The site on the YHS domain-containing protein from Alphaproteobacteria posed a problem of mixed chemistry. Its helices and loops placed acidic and basic side chains among prolines and aromatic rings, so a binder had to cover nonpolar surface while leaving the nearby charges either paired or solvated. Mutants of an antibody Fv were compared against this site, each with the best design up to that point, termed the reference. All structures, and all gains, losses and neutral effects, were estimated by computation rather than measured.

The target sequence was: MLNLALVFAVLSGVAMAGDQYVDREGRPVGGYDVVSYHTEEMPLEGLDSITAEYNGATWYFATEANRDLFVASPDVYAPAYDGHCAYALAHDRKVRTDPLAYQVVDGVLYMNFSANIQRSWEEDIPGYTERSEAHWPDHEPEPAARPSRWF

The starting Fv, and first reference, was: VH: QVQLVQSGAEVKKPGASVKVSCKASGYPIEQNDMNWMRQAPGQGLEWMGWIDDFLDEITYADKFQGRVTFTLDTSISTAYMELSRLRSDDTAVYYCARMKFKPLRSGKNRNIWGQGTLVTVSS VL: DVVMTQSPLSLPVTLGQPASISCRSSQSQDDIETGADFHWYLQKPGQSPQLLIYLGSNRVSGVPDRFSGSGSGTDFTLKISRVEAEDVGVYYCMQYTDYPATFGQGTKLEIK

The predicted pose of the binder on its target:
Amino acid sequence: MLNLALVFAVLSGVAMAGDQYVDREGRPVGGYDVVSYHTEEMPLEGLDSITAEYNGATWYFATEANRDLFVASPDVYAPAYDGHCAYALAHDRKVRTDPLAYQVVDGVLYMNFSANIQRSWEEDIPGYTERSEAHWPDHEPEPAARPSRWF
Amino acid sequence: QVQLVQSGAEVKKPGASVKVSCKASGYPIEQNDMNWMRQAPGQGLEWMGWIDDFLDEITYADKFQGRVTFTLDTSISTAYMELSRLRSDDTAVYYCARMKFKPLRSGKNRNIWGQGTLVTVSS
Amino acid sequence: DVVMTQSPLSLPVTLGQPASISCRSSQSQDDIETGADFHWYLQKPGQSPQLLIYLGSNRVSGVPDRFSGSGSGTDFTLKISRVEAEDVGVYYCMQYTDYPATFGQGTKLEIK
């Protein structure tokens, strides 16, 4: 049974609120198993045959066990900011992410635009997180960032 | 407080190049878009393209591809638009603009245009 | 390219009377994937364009409430409930959704 909130969000006219970032292939987190970000040293590629619907997108998993964990508690595993760049949000922008530029901090998956941006963000994670949390309410209802602005 | 100040008017001959500067005050240009538009005398607005240094993206409208170059010098908070092989129909007022539409929570307007730079191309 | 067609192109209005400007886009501006990035500008004589209405219907802070924007999809309207002398200028609709960004032709509002 999919999340009832997703169905009612469409009916309430706030369906665009919290649009999930997806890449050019339409895949959240680059098609990696989102649970594996939390459990492995490197994320595992998801399979087309093991999926779940969440936040308006199709998510892909390396194992049925991981898919089942996600479906039971999607908020635990889903990236912060609907998969948008944490560093950019600290600077008041909603920006795409690199699925390999990430860190899990206190159980929360944060993603960033690039390896370079990831390193900048890591210089003051608490400071940037305080700022990104302050800005997120203004950006949450906006459409997801495009994988490229124009193309 | 936030403003974009452009370089002064220029008169050029056909075949020359022009480089228009756009100095930003009150925000970091390296974390924001910069769009360029032009407006021929008595005509409407035309989008020329944009540069966004944070995203490492530069996009030119097809009409200008091959003749226009956008650059930034972040050390002096200045954007540049260079248009080469000028023709008389390039005579226009050229504008730089930051194209953010939704205001900040503080109410701060983020859609800011420069004052415009008249470029006249005549023989 | 997305063509933005404004009507009328010339709008003489008696001071204190209402005015209405329409803008039709050649492609829908409420695409769920990209979002609708549709806006209204006013260019007063001798000035740079100024944003009046963003995302179809939202007034920029400081814009008088006699200005209102409405519409969706391909058809958008800007209304001025009671035209004042300071409203003179050229009004442009703009889409910033699809490459290349495009403007309408402009509607010149004059007091007759």

Numbering ran sequentially along each chain, and the labels heavy and light always denote the antibody.

The first mutant carried light Thr34Gly in CDR-L1, where the threonine had rested against target Arg146. Predicted affinity decreased. No reliable pose was obtained, but glycine presumably gave up the side-chain contact and may also have loosened the loop.

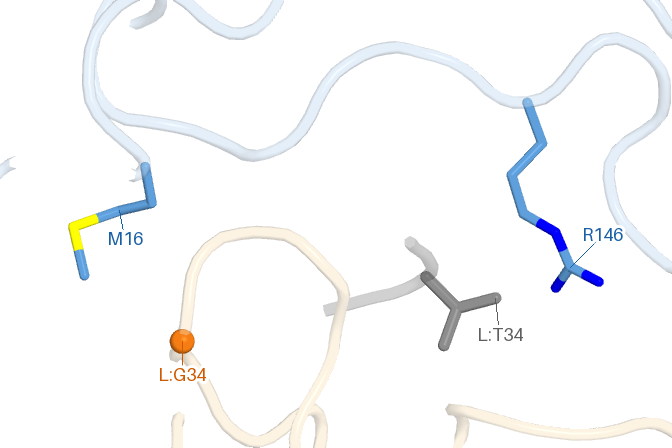
Light Thr34Gly is overlaid on the reference pose near target Met16 and Arg146, with the old side chain gray, the new residue orange and target residues blue. Dashes in these pictures mark polar contacts in a single prediction; the text goes by what most predictions agree on, which may be fewer bonds.

Heavy Phe54Trp enlarged a CDR-H2 ring that sat among target Tyr87, Ala88, Val95, Phe113 and Ile117. The edit was expected to reduce affinity. The mutant could not be placed with confidence, although a plausible explanation was that this hydrophobic pocket accommodated a phenyl ring more easily than the larger indole.

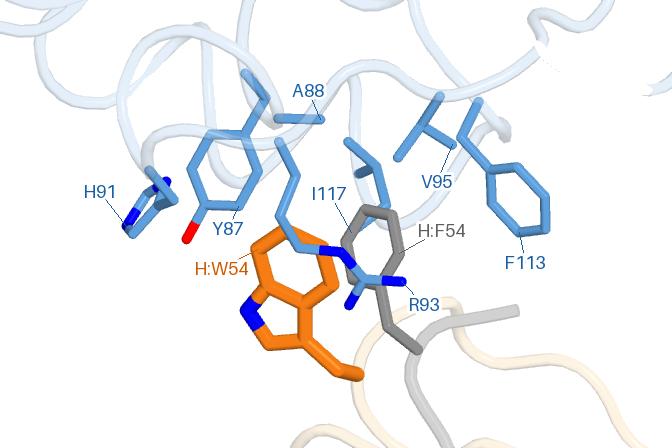
Heavy Phe54Trp is shown among target residues including Tyr87, Ala88, Val95, Phe113 and Ile117.

In CDR-H3, heavy Lys102Arg replaced a lysine that hydrogen-bonded to the backbone of target Asp138. The modelled interface improved, and this mutant became the reference. The arginine lay against target Glu142 instead, while heavy Leu104 gained packing with target Asp138 and heavy Arg105 with target Pro137. Since the charge was unchanged, the benefit probably came from arginine's greater reach and a closer fit of the loop.

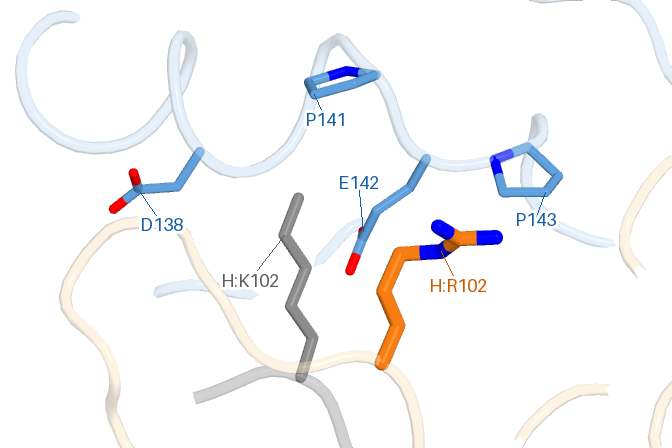
Heavy Lys102Arg is shown with target Asp138, Pro141, Glu142 and Pro143.

Light Asp98Tyr and light Tyr99Trp were introduced together in CDR-L3. The aspartate had only grazed target Trp150, whereas the tyrosine had packed against target Trp150 and Phe151. Predicted affinity decreased sharply, and no dependable pose emerged. The added bulk may have crowded the target's aromatic terminus, but the loss could not be assigned to either edit.

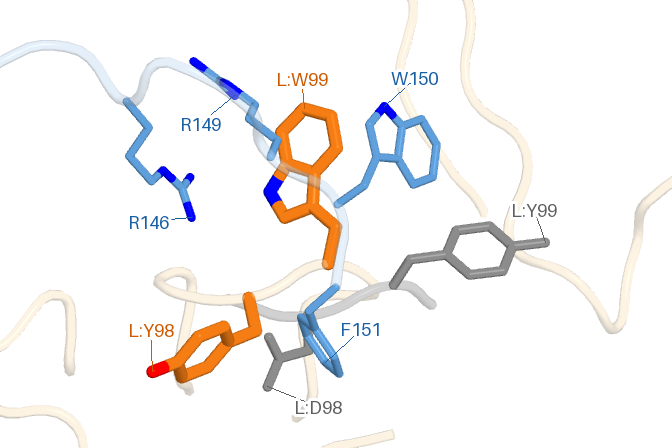
Light Asp98Tyr and Tyr99Trp are shown with target Arg146, Arg149, Trp150 and Phe151.

Heavy Arg102Asn put a short, neutral amide in place of the arginine lying against target Glu142. The modelled interface deteriorated markedly. The new contacts remained uncertain, but asparagine was probably too short to reach the same surface.

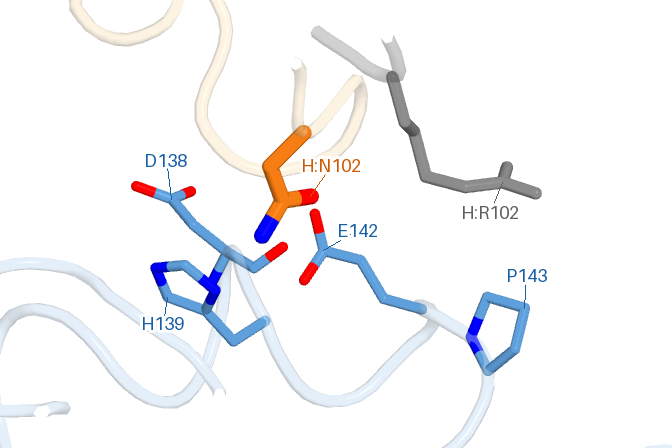
Heavy Arg102Asn is overlaid on the reference pose beside target Asp138, His139, Glu142 and Pro143.

Heavy Thr59Ile altered a CDR-H2 residue in contact with target Trp150 and Phe151. This edit was expected to reduce affinity greatly, and it left no trustworthy pose. Isoleucine has an ethyl group where threonine has a hydroxyl, so the position may have lacked room or needed its polar group, despite the aromatic neighbours.

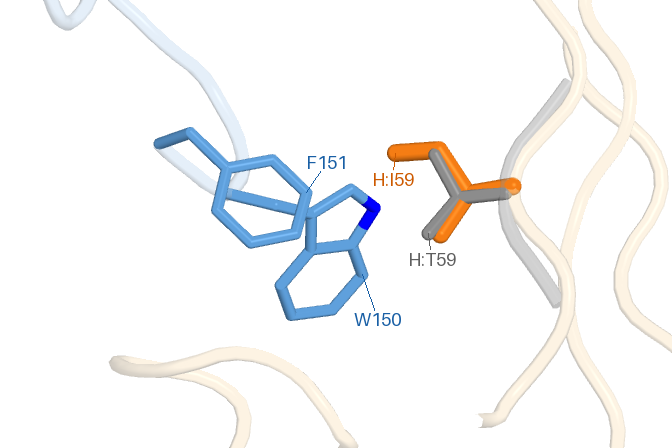
Heavy Thr59Ile is overlaid on the reference pose beside target Trp150 and Phe151.

Heavy Phe54Asp substituted a carboxylate for the ring held in the pocket around target Tyr87, Val95 and Ile117. A large decrease in predicted affinity followed. Although the binding mode was unresolved, aspartate would be expected to leave much of the pocket empty and to shed its water at considerable cost.

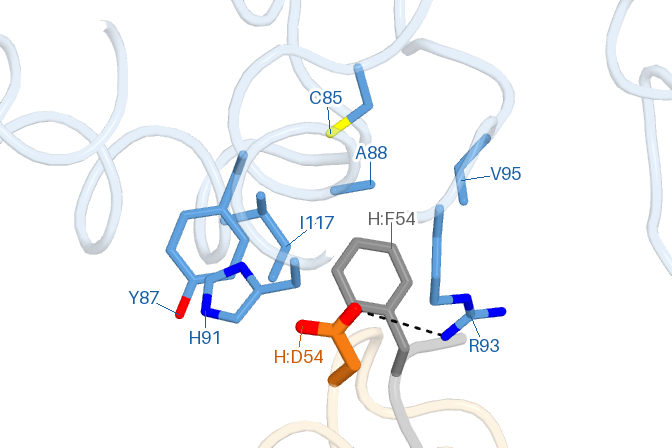
Heavy Phe54Asp is shown with target residues including Tyr87, Ala88, Val95 and Ile117.

Another mutant combined heavy Leu104Gly with light Tyr96Asp. The CDR-H3 leucine had touched target Asp138 and His139, while the CDR-L3 tyrosine had packed against target Arg149 and Trp150 and shared a backbone hydrogen bond with that arginine. The modelled interface deteriorated severely, with no convincing pose. Both edits removed nonpolar surface, a likely cause, though their shares could not be separated.

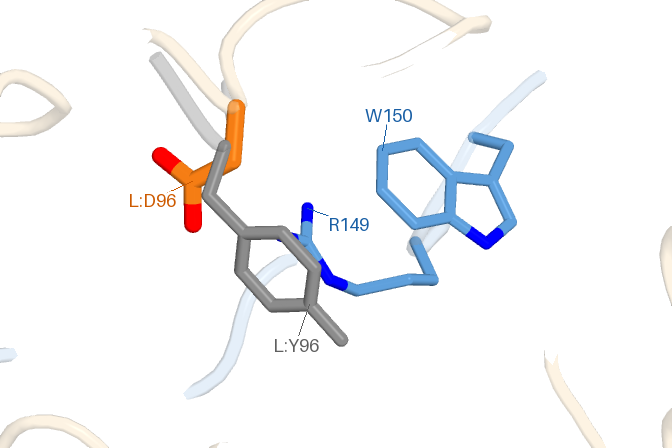
Light Tyr96Asp is overlaid on the reference pose beside target Arg149 and Trp150.

Light Tyr96Val changed only that tyrosine, replacing the ring beside target Arg149 and Trp150 with a small, branched side chain. Predicted affinity decreased steeply. The contacts of the valine could not be established, but the result suggested that hydrophobicity alone could not replace a broad ring against arginine and tryptophan.

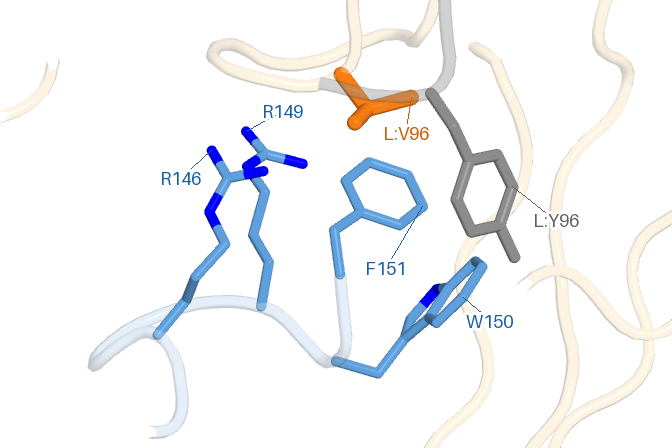
Light Tyr96Val is shown with target Arg146, Arg149, Trp150 and Phe151.

Heavy Arg105Ser shortened a CDR-H3 residue that packed against target Pro137 and Asp138 and engaged the aspartate through a salt bridge and a backbone hydrogen bond. Predicted affinity was essentially unchanged, and the reference kept its arginine. Serine still hydrogen-bonded to target Asp138, which suggested that the salt bridge offered little net advantage over a neutral polar contact.

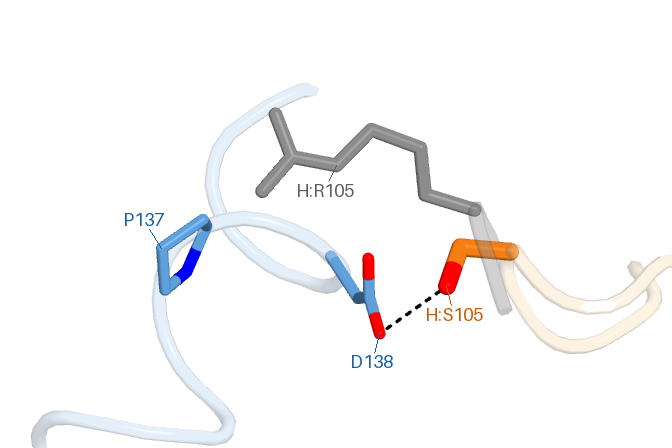
Heavy Arg105Ser is shown with target Pro137 and Asp138.

Heavy Phe54Ile placed an aliphatic side chain where the phenyl ring had met target Tyr87, Phe113 and the rest of the pocket. The modelled interface deteriorated greatly, and its geometry was left in doubt. Together with the tryptophan and aspartate mutants, this implied a preference for a flat ring of a particular size, since the aromatic replacement had cost the least.

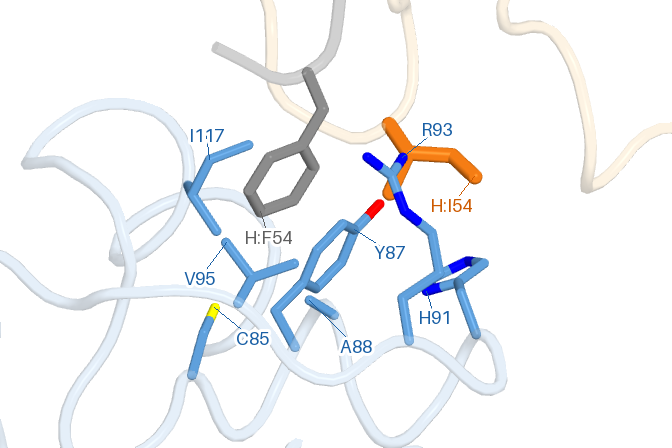
Heavy Phe54Ile is shown with target residues including Tyr87, Ala88, Val95 and Ile117.

Heavy Arg102Ile exchanged the arginine next to target Glu142 for a nonpolar, β-branched residue. The edit was expected to reduce affinity substantially. No pose was secure enough to interpret, but isoleucine, like asparagine, is short and branches near the backbone, so reach or flexibility may have been lacking in both.

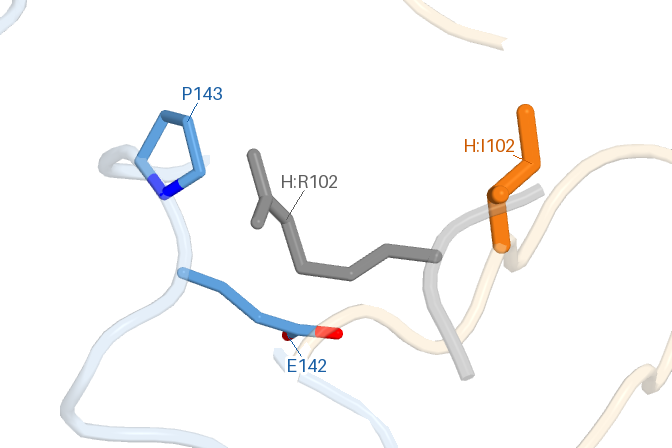
Heavy Arg102Ile is overlaid on the reference pose beside target Glu142 and Pro143.

Heavy Gln31Met was paired with light Glu33Asp. The CDR-H1 glutamine had leaned on target His91 and formed a backbone hydrogen bond with target Arg93, whereas the CDR-L1 glutamate had no persistent target contact. Predicted affinity increased greatly, and both edits passed into the reference. Methionine preserved the glutamine's contacts and light Asp33 likewise found no steady partner, but light Asp37 gained a salt bridge to target Arg146. A less polar side chain may have suited the histidine ring, or the shorter acid may have let CDR-L1 settle differently; neither edit was tested alone.

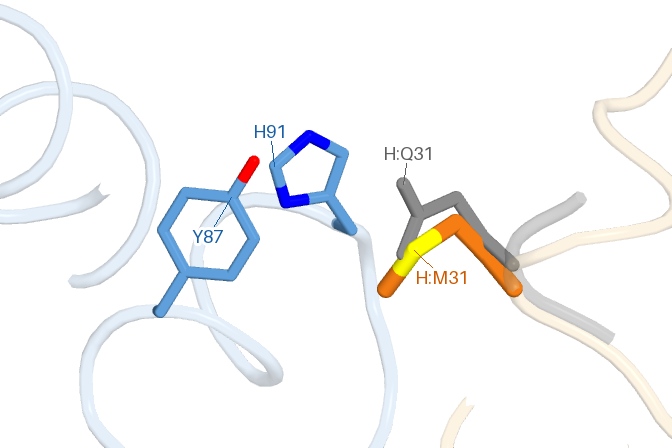
Heavy Gln31Met is shown with target Tyr87 and His91.

Heavy Arg102Met replaced the arginine contacting target Glu142 with an uncharged, unbranched chain. This edit was expected to enhance affinity and was carried forward. Methionine extended along target Pro141, Glu142 and Pro143, and heavy Leu104 now reached Glu142 as well. Heavy Arg105 lost its salt bridge to target Asp138 but gained a hydrogen bond between their backbones. Across all the residues tried at heavy position 102, a long, flexible chain seemed to matter more than positive charge, and methionine's nonpolar tip probably suited the proline rings.

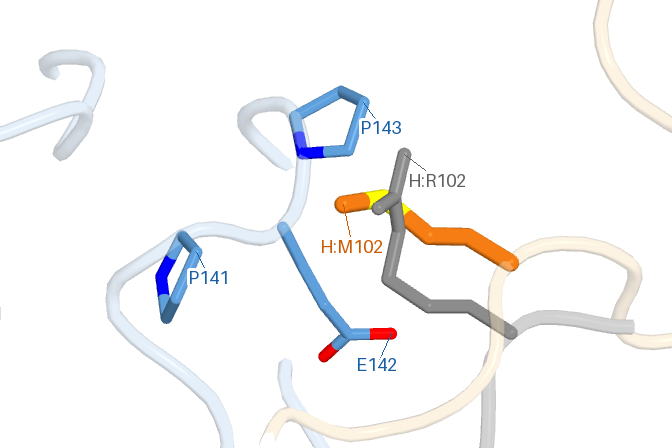
Heavy Arg102Met is shown with target Pro141, Glu142 and Pro143.

Heavy Leu104Tyr and light Tyr99Phe were then combined. In the reference, the leucine covered target Asp138, His139 and Glu142, and the tyrosine met target Trp150 and Phe151. Predicted affinity decreased. Heavy Tyr104 hydrogen-bonded to target Asp92 and packed against it and Asp138, while light Phe99 shifted to target Arg149. Heavy Leu55 gained contact with target Arg93 and heavy Arg105 recovered its salt bridge, but heavy Trp47 and Trp50 lost target Trp150, and heavy Thr59 lost target Phe151. Disruption of this aromatic cluster probably outweighed the gains, whichever edit caused it.

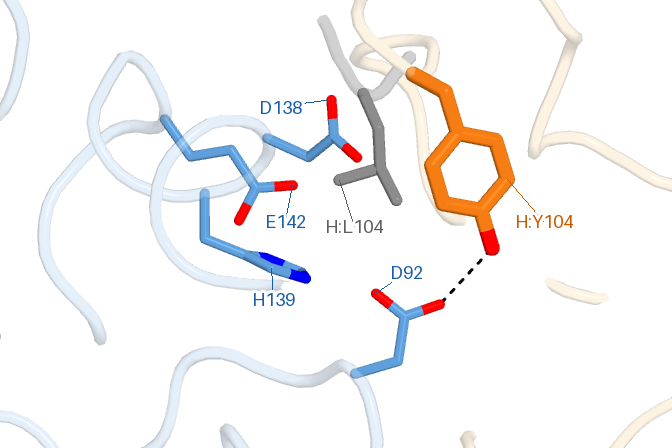
Heavy Leu104Tyr is shown with target Asp92, Asp138, His139 and Glu142.

Heavy Leu55Phe with light Ala101Tyr enlarged a CDR-H2 leucine that touched target Phe113 and a CDR-L3 alanine that just brushed target Trp150. The modelled interface deteriorated sharply. Heavy Phe55 spread over target Arg93, Val95, Arg96 and Phe113, but light Tyr101 made no lasting target contact. Heavy Arg105 formed a salt bridge with target Glu140, and light Thr34 a hydrogen bond with target Arg146. However, heavy Trp47 and Trp50 again parted from target Trp150, and heavy Trp50 also from target Arg149. The tyrosine may have displaced the target's tryptophan, although the paired edits left this unproven.

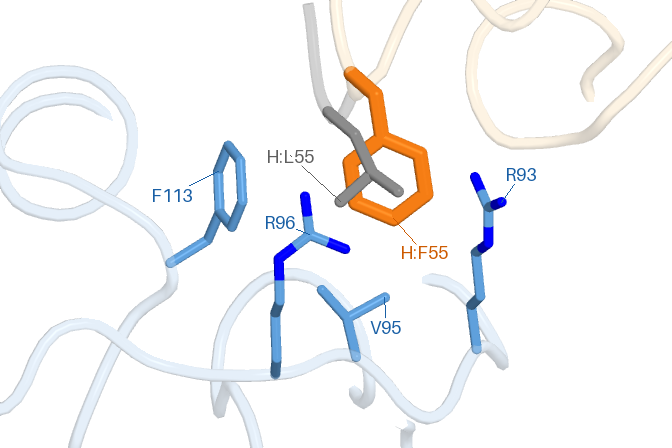
Heavy Leu55Phe is shown with target Arg93, Val95, Arg96 and Phe113.

The best design overall therefore differed from the start by heavy Gln31Met, heavy Lys102Met (reached through arginine) and light Glu33Asp. Its predicted affinity was far higher than that of the starting Fv, and its interface was modelled with confidence.

Its sequence was: VH: QVQLVQSGAEVKKPGASVKVSCKASGYPIEMNDMNWMRQAPGQGLEWMGWIDDFLDEITYADKFQGRVTFTLDTSISTAYMELSRLRSDDTAVYYCARMKFMPLRSGKNRNIWGQGTLVTVSS VL: DVVMTQSPLSLPVTLGQPASISCRSSQSQDDIDTGADFHWYLQKPGQSPQLLIYLGSNRVSGVPDRFSGSGSGTDFTLKISRVEAEDVGVYYCMQYTDYPATFGQGTKLEIK

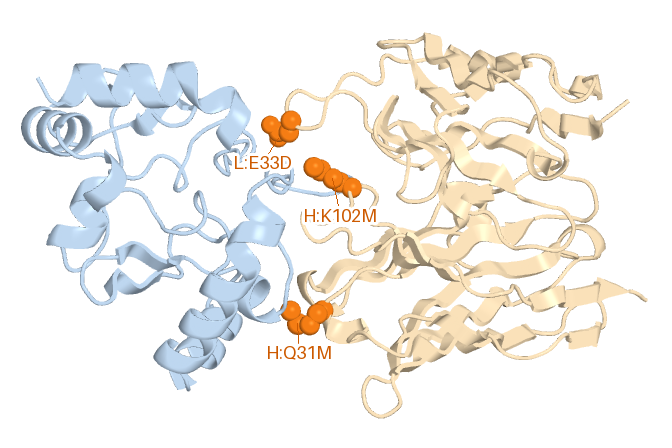
The whole final complex is shown with the target pale blue, the binder pale orange and the side chains that differ from the start as orange spheres.

Taken together, the predictions favored a binder that preserved close aromatic packing in two regions. One was the pocket around target Tyr87 and Phe113, best filled by phenylalanine at heavy position 54. The other was the target's terminal Arg149, Trp150 and Phe151, held by heavy Trp47, Trp50 and Thr59 and light Tyr96 and Tyr99. They also favored a long, flexible side chain at heavy 102, preferably methionine, along target Pro141 to Pro143, and methionine at heavy 31 in combination with aspartate at light 33.

Complementary charges accompanied this packing in the final model. Heavy Asp52 and Glu57 met target Arg93 and Arg96, light Asp31 and Asp37 between them met target Arg146 and Arg149, and basic CDR-H3 residues met target Asp92 and Glu142, although none of these pairs was tested directly. At heavy 105, a small hydrogen-bonding residue served about as well as arginine. The predictions disfavored short side chains at heavy 102, glycine at light 34, isoleucine at heavy 59, and loss of the rings at heavy 54 or light 96. They also disfavored mutants that added contacts elsewhere while loosening the enclosure of target Trp150.